The starting design is an antibody Fv that sits against a mostly helical patch of bacterial thiamine-phosphate synthase.

Target sequence: MRALGHPPLLYLITDRTLCGTRSVLDLIEEAARAGVDLIQIREKDLPTRQLCALVEEAVARIAGTPARLLVNDRVDVALTCGAHGVHLTTQSLPAAVVREIVGPEVVIGVSTHSLEEAHAAEAGGADFLVLGPVFETPSKKPYGPPLGLETFARIAARLRIPVLAIGGITPENAPAVLAHHAAGVAAIRMFAEAEELAPLVARLKSSR

Starting design: VH: EVQLVESGGGLVQPGGSLRLSCAASGLTISGYWMRWVRQAPGKGLEWVSLIGLSGHTHYADSVKGRFIISRHNSKNILYLQMNSLRAEDTAVYFCARQPDVSGLDVWGQGTAVTVSA VL: DIQLTQSPSFLSASVGDRVTITCRASQGLYILLAWYQQKPGRAPKLLIYAASSLQSGVPSRFSGSGSGTVFTLTISSLQPEDFATYYCQQLYGHSGTFGQGTKLEIK

Backbone model:
Amino acid sequence: MRALGHPPLLYLITDRTLCGTRSVLDLIEEAARAGVDLIQIREKDLPTRQLCALVEEAVARIAGTPARLLVNDRVDVALTCGAHGVHLTTQSLPAAVVREIVGPEVVIGVSTHSLEEAHAAEAGGADFLVLGPVFETPSKKPYGPPLGLETFARIAARLRIPVLAIGGITPENAPAVLAHHAAGVAAIRMFAEAEELAPLVARLKSSR
Amino acid sequence: EVQLVESGGGLVQPGGSLRLSCAASGLTISGYWMRWVRQAPGKGLEWVSLIGLSGHTHYADSVKGRFIISRHNSKNILYLQMNSLRAEDTAVYFCARQPDVSGLDVWGQGTAVTVSA
Amino acid sequence: DIQLTQSPSFLSASVGDRVTITCRASQGLYILLAWYQQKPGRAPKLLIYAASSLQSGVPSRFSGSGSGTVFTLTISSLQPEDFATYYCQQLYGHSGTFGQGTKLEIK
Repeated sequence: MRALGHPPLLYLITDRTLCGTRSVLDLIEEAARAGVDLIQIREKDLPTRQLCALVEEAVARIAGTPARLLVNDRVDVALTCGAHGVHLTTQSLPAAVVREIVGPEVVIGVSTHSLEEAHAAEAGGADFLVLGPVFETPSKKPYGPPLGLETFARIAARLRIPVLAIGGITPENAPAVLAHHAAGVAAIRMFAEAEELAPLVARLKSSR
Repeated sequence: EVQLVESGGGLVQPGGSLRLSCAASGLTISGYWMRWVRQAPGKGLEWVSLIGLSGHTHYADSVKGRFIISRHNSKNILYLQMNSLRAEDTAVYFCARQPDVSGLDVWGQGTAVTVSA
Repeated sequence: DIQLTQSPSFLSASVGDRVTITCRASQGLYILLAWYQQKPGRAPKLLIYAASSLQSGVPSRFSGSGSGTVFTLTISSLQPEDFATYYCQQLYGHSGTFGQGTKLEIK
């Protein structure tokens, strides 16, 4: 039961500070109804109880849609609150460890930055990867230059599981990314800053 | 000091109804998952129901459709409405707090329910 | 639904003994398991949460271990006040099933 939907896959990653006056829960609900496939709650500064409240409500808001909800890093919160999966980073437990403990039904996404990391996550039982940064982005500035589309495509071609592009993705550059071996795109700002998600999602879904 | 106090137990005939209350002090019940757990005489612990932070409710199969968990946030009281009671519902009923992914860290002393003809 | 089986169901031991109680789950729980102590006529008391984390105010002779499907509660040196019934509980999702209990009696 780990099928993720039909490419291109759209992956909203939350940052509640970017929602302005709109709640992050309203964004999540609108995204799921618009056809976003994957949603990651990534709110690293929330205390555990507040994170649980957010995840519990988000799961309820997207019920009845095909969207899958993942929690950043916190396997315990994802499982207790009934999220569909967990997203792992370089600071998280390795995918192989998490897969062994949670079994085959929990969706595992992994952040990767190189072919070596991508292979390890695939071998460890990840269901999909995000790979980036593809383009320059302020949050990744200290980590050196972006991969670029050609390097992204070369790495993605070596993997058998879906590889989504992340880092500096905008409505303007996403079609080019999807034309270069990306199974989909992941973004924070592109979704959070859209006035209406349904037109954005329809545009992105038609790019292949 | 955090405290939970159950009340409303008693003797009731099969098919009857009771409403249990759990009054909280030193905590706000809407800030936590809250549970009812029961224990039949000489038996082990059995989960009954859960109300989550968003108000979604969950029930053990043995009580689903007969029991209703609810809360009154301004009164800071948790309720269990028990309908269509059966002899096998005879137990001490505890309310308990679940703060998050942790276990049940605060329990009341329980209220006894006896379902007998 | 998730079933928890405790072993042994009954245990006789002496003061000073090391005691181990096992809880086996019908599916993986990650670390979402708690242990409780209950004395007759009293409410249960939380001992261990998240498989191995000691609840505040619980003596350090109690410890928990395990992940996935097998979990243990250990009492390293049994004291007179530890004779009680012990329960495991799973906290995976919203159901919160308990094991059948382990009664620990003085030998």

The structures and binding effects here are model predictions, so experiments might show otherwise. Binder residues are marked VH or VL and numbered sequentially along each chain, not by an antibody scheme.

VH covers the more polar side of the site, where VH Y32 hydrogen-bonds to target R49 and VH W33 to target E56. In the middle, VH V101 rests on target D76, V77 and T80. VL takes the more hydrophobic side, with VL Y30, L32 and Y92 gathered around target L79.

## Trial 1: VH S54T

VH S54T comes out ahead of the start in the prediction. Serine only grazes target E56 and E57, whereas threonine hydrogen-bonds to both, adds a backbone bond to E56 and leans on target A53 and E57. Its extra methyl probably supplies packing while steadying the hydroxyl. This variant becomes the running best.

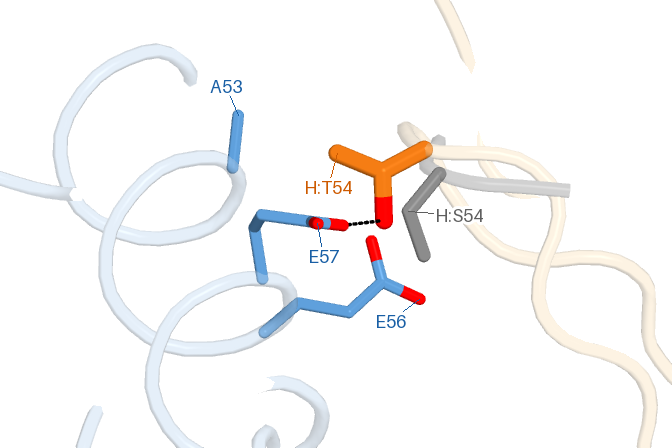
VH S54T, with the old side chain gray, the new one orange, and target A53, E56 and E57 blue. Dashes in these pictures mark polar contacts in a single prediction; a bond that most other predictions lack is treated as absent in the text.

## Trial 2: VL G93V

With VL G93V, predicted affinity falls sharply, so glycine stays. Its backbone hydrogen-bonds to that of target L79, and a branched side chain may crowd this close approach. The variant has no reliable bound structure to confirm that reading.

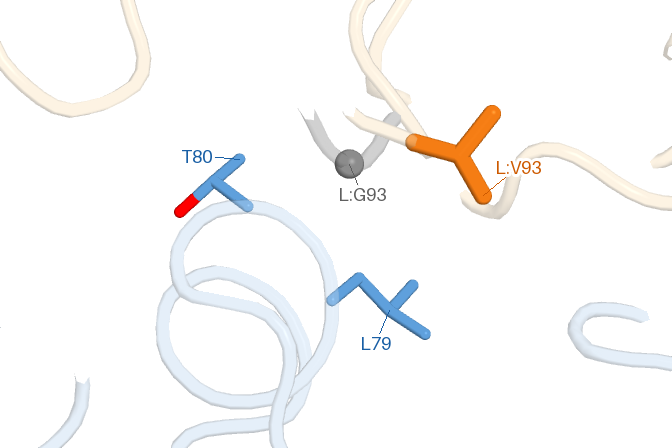
VL G93V beside target L79 and T80.

## Trial 3: VL Y30T

VL Y30T is predicted to be very harmful and is dropped. The tyrosine spreads across target V75, D76, L79 and I101. Threonine is probably too short to cover that surface, though its own contacts are uncertain.

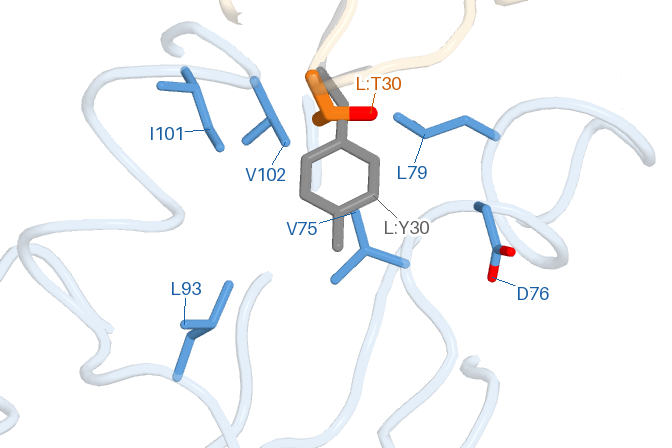
VL Y30T overlaid on the earlier pose, near target V75, D76, L79 and I101.

## Trial 4: VH G31A + V101I, VL Y30A + G93S

This combination comes out far behind the running best in the prediction, with no dependable placement. It removes the VL Y30 ring, enlarges the already packed VH V101, and adds side chains near target R49 and L79. Trial 3 makes the lost ring a suspect, but no edit is isolated and none is kept.

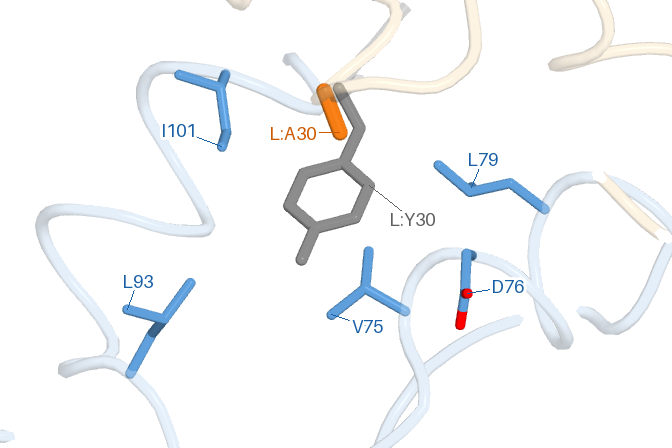
VL Y30A overlaid on the earlier pose, near target V75, L79 and I101.

## Trial 5: VL Y92I

With VL Y92I, predicted affinity rises, giving a new running best. Both side chains lie against target L79, so the local contact does not explain the gain. Nearby, VL H94 gains a backbone hydrogen bond with target T80 and contact with C81, suggesting that the loop settles differently. Meanwhile, VH T54 loses its side-chain bond to target E56.

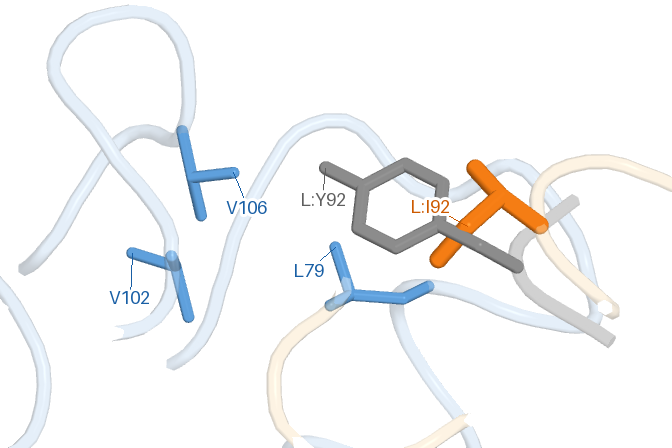
VL Y92I with target L79, V102 and V106.

## Trial 6: VH W33F + H58Y + P99D, VL I92Y

Together these edits are predicted to be helpful, and all pass into the running best. VH P99 scarcely reaches target R49, but aspartate forms a salt bridge with it, and neighbouring VH D100 now does too. VH F33 gives up tryptophan's packing and its hydrogen bond to target E56, while VH Y58 only brushes that glutamate.

The restored VL Y92 still meets target L79. The recent VL H94 contacts disappear, while VH T54 regains its bond to target E56 and VH H56 settles against the same residue. Charge pairing is a plausible source of the gain, but the edits cannot be credited separately.

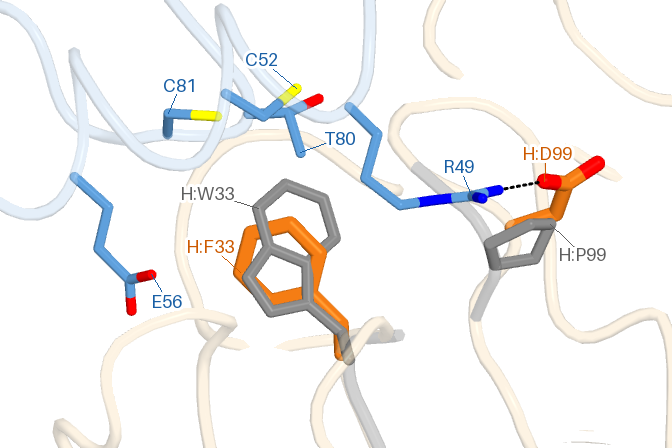
VH W33F + P99D with target R49, C52, E56, T80 and C81.

## Trial 7: VH T54N + V101I, VL G28N + Y30D

Predicted affinity falls steeply with this set, and the running best stands. By now VL Y30 also reaches target L93 and V102, a hydrophobic surface that should suit aspartate poorly. Yet the well-engaged VH T54 and V101 change too, along with the peripheral VL G28, and no clear binding mode emerges to separate their effects.

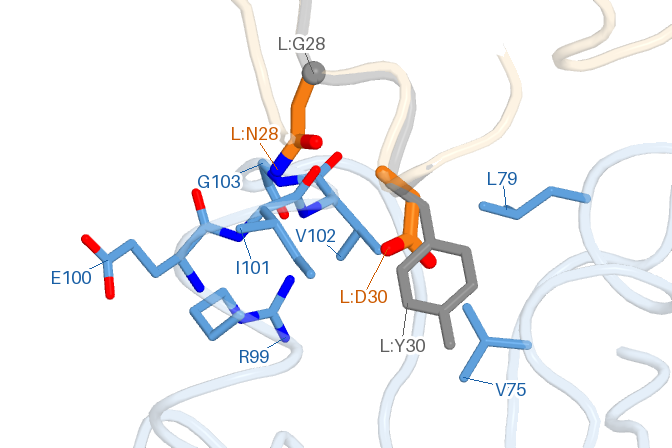
VL Y30D + G28N overlaid on the earlier pose, near target V75, L79, I101 and V102.

## Trial 8: VH G52A + L53A + T54Y + D100N

These edits are predicted to be strongly harmful and are discarded. They shorten VH L53, which lies along target R49, C52 and A53, and neutralize VH D100, a partner of that arginine. They also add bulk near target E56. Any of these could matter, as the variant cannot be placed reliably.

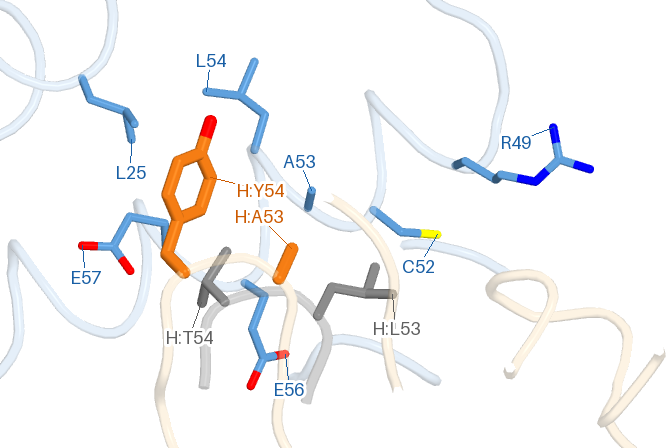
VH T54Y + L53A with target R49, C52, A53, E56 and E57.

## Trial 9: VH V101P

VH V101P comes out far behind in the prediction, so valine remains against target D76, V77 and T80. Proline restricts the backbone and removes its amide hydrogen, which may distort CDR-H3. The resulting geometry is uncertain.

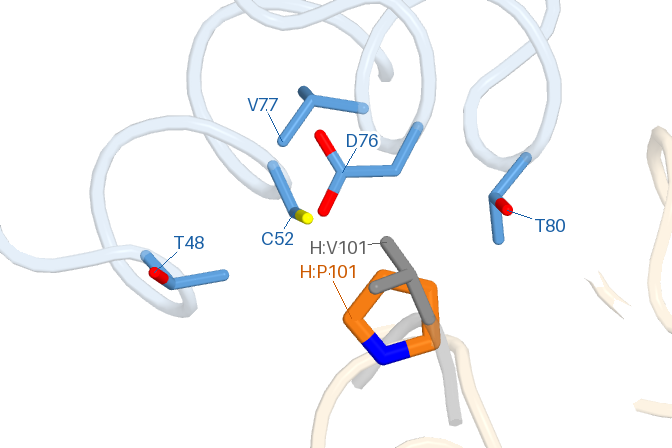
VH V101P with target D76, V77 and T80.

## Trial 10: VH T54I

Predicted affinity falls a long way with VH T54I, which is not kept. Isoleucine retains threonine's branching but lacks the hydroxyl that bonds to target E56 and E57. No trustworthy complex results, but a hydrocarbon is probably a poor partner for those carboxylates.

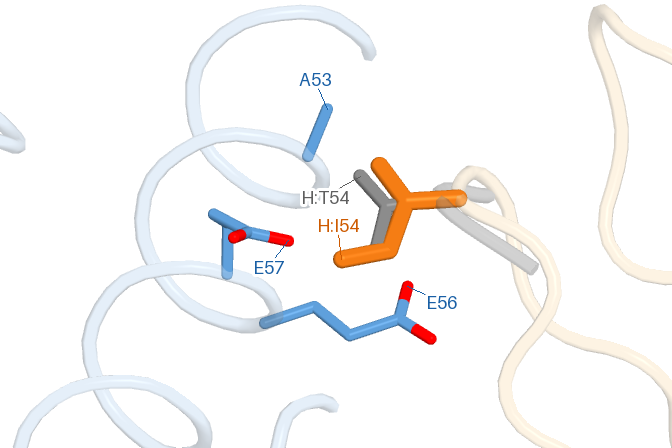
VH T54I beside target A53, E56 and E57.

## Trial 11: VH T54H

VH T54H is predicted to be very harmful, and threonine stays. Histidine can donate hydrogen bonds, yet the variant finds no convincing fit. The space beside target A53, E56 and E57 seems to call for small size as well as polarity.

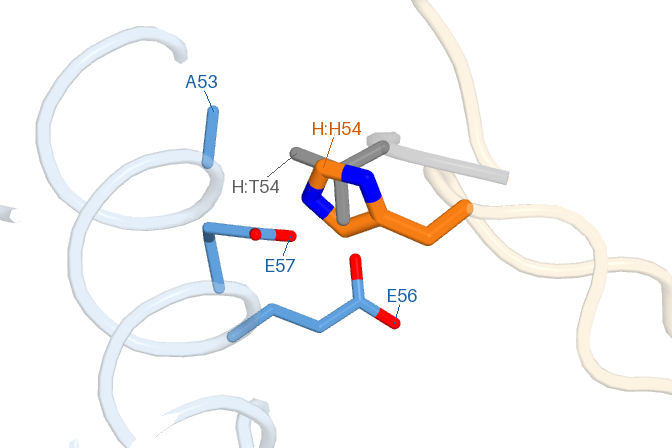
VH T54H beside target A53, E56 and E57.

## Trial 12: VH V101G, VL G28T + L32F + Y92W

In the prediction this variant comes out far behind, and it is set aside. Glycine removes the VH V101 packing, while larger rings replace VL L32 and Y92 around target L79. A cavity, crowding or the added VL T28 side chain could each contribute, but the bound arrangement is unresolved.

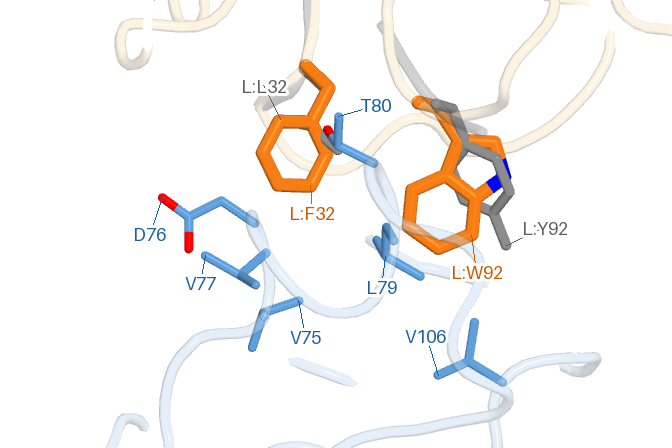
VL Y92W + L32F overlaid on the earlier pose, near target D76, L79 and T80.

## Trial 13: VH G31D + T54V + Y58R, VL L91R

Predicted affinity falls heavily, leaving the running best unchanged. VH G31 and VL L91 make backbone hydrogen bonds to target R49 and T80 respectively, which new charges might disturb. Valine also removes the VH T54 hydroxyl, echoing trial 10. Without a credible structure, the cause remains open.

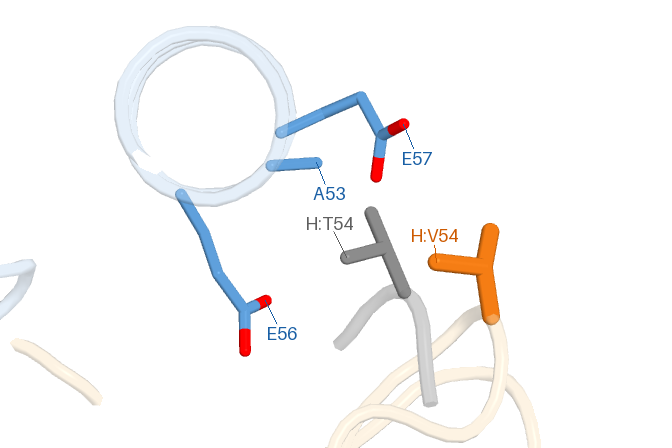
VH T54V overlaid on the earlier pose, near target A53, E56 and E57.

## Trial 14: VL Y30L

VL Y30L is predicted to be highly harmful and is rejected. Tyrosine spans target V75, D76, L79, L93, I101 and V102, while leucine's contacts cannot be assigned. Hydrophobicity alone appears insufficient, and the ring's reach and flat shape probably matter.

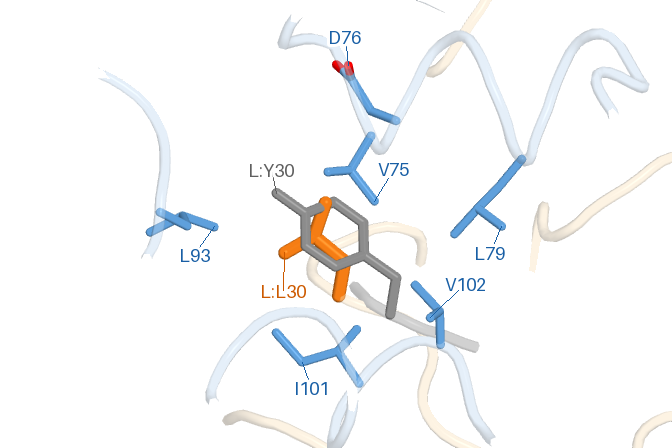
VL Y30L with target V75, L79, L93, I101 and V102.

## Trial 15: VH F33P

With VH F33P, the design comes out far behind in the prediction, so phenylalanine is retained. It only skims target C52, E56 and C81, so lost contacts hardly explain the result. Proline may instead disrupt the backbone around CDR-H1, though the variant's placement is too uncertain to tell.

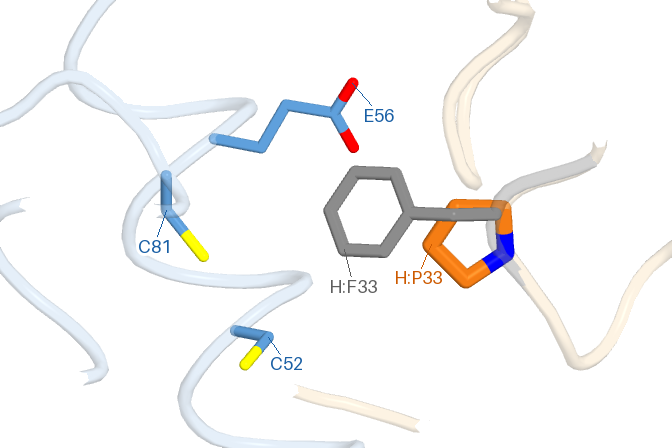
VH F33P overlaid on the earlier pose, near target C52, E56 and C81.

## Trial 16: VL L32R

VL L32R makes predicted affinity fall sharply and is not carried forward. Leucine nestles against target D76 and L79. Arginine could in principle pair with that aspartate, but no reliable complex appears, perhaps because a long charged chain does not fit here.

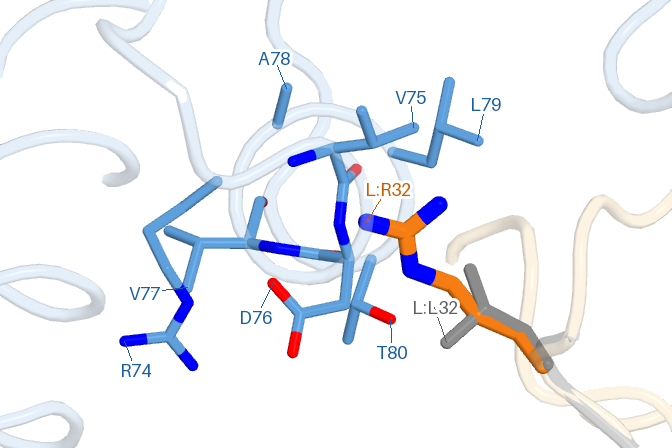
VL L32R with target V75, D76, L79 and T80.

## Trial 17: VL Y30T

Made on the current running best, VL Y30T is again predicted to be very harmful and is dropped. As in trial 3, the binding mode becomes unclear. The salt bridges since gained at target R49 apparently cannot offset losing the ring's broad packing.

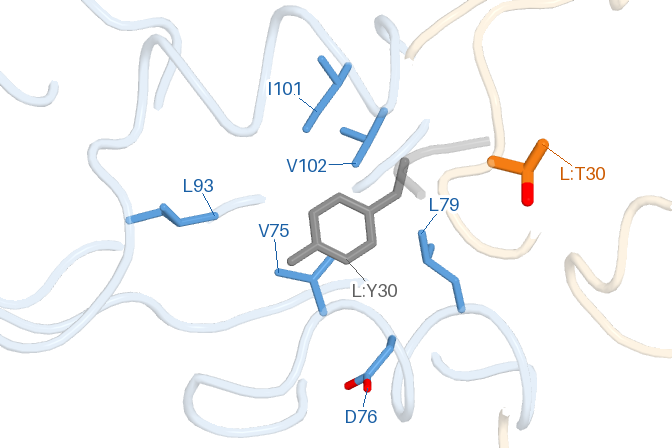
VL Y30T overlaid on the earlier pose, near target V75, L79, L93, I101 and V102.

## The overall best and what the target favors

The overall best is the trial 6 design, which comes out far ahead of the start in the prediction and has a confidently modelled interface. It carries VH W33F + S54T + H58Y + P99D, with VL back at its starting sequence.

Final design: VH: EVQLVESGGGLVQPGGSLRLSCAASGLTISGYFMRWVRQAPGKGLEWVSLIGLTGHTYYADSVKGRFIISRHNSKNILYLQMNSLRAEDTAVYFCARQDDVSGLDVWGQGTAVTVSA VL: DIQLTQSPSFLSASVGDRVTITCRASQGLYILLAWYQQKPGRAPKLLIYAASSLQSGVPSRFSGSGSGTVFTLTISSLQPEDFATYYCQQLYGHSGTFGQGTKLEIK

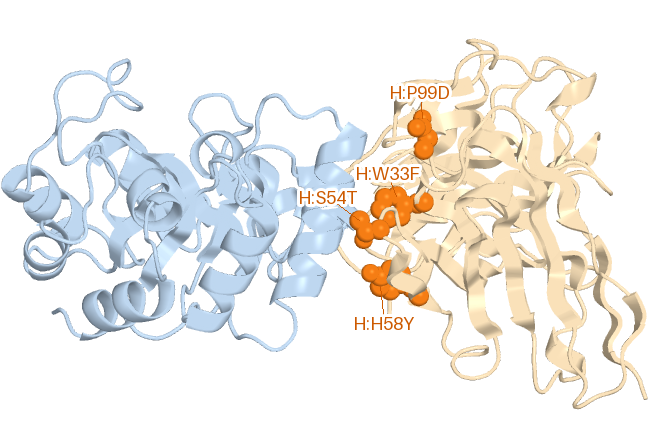
The final complex, with the target pale blue, the binder pale orange and side chains that differ from the start as orange spheres.

On the polar side, the predictions favor a small hydroxyl-bearing residue at VH 54, with threonine ahead of serine, facing target E56 and E57. The best design also packs VH L53 beside it and pairs the acidic VH D99 and D100 with target R49, although those positions are only varied in combination.

Across the rest of the site, they favor tyrosine's broad ring at VL 30, leucine at VL 32 and valine at VH 101, with glycine at VL 93 letting the backbone approach target L79. VL 92 accepts isoleucine or tyrosine. They argue against shrinking VL 30, putting bulkier side chains at VH 54 or VL 93, placing arginine at VL 32, and introducing proline at VH 33 or 101.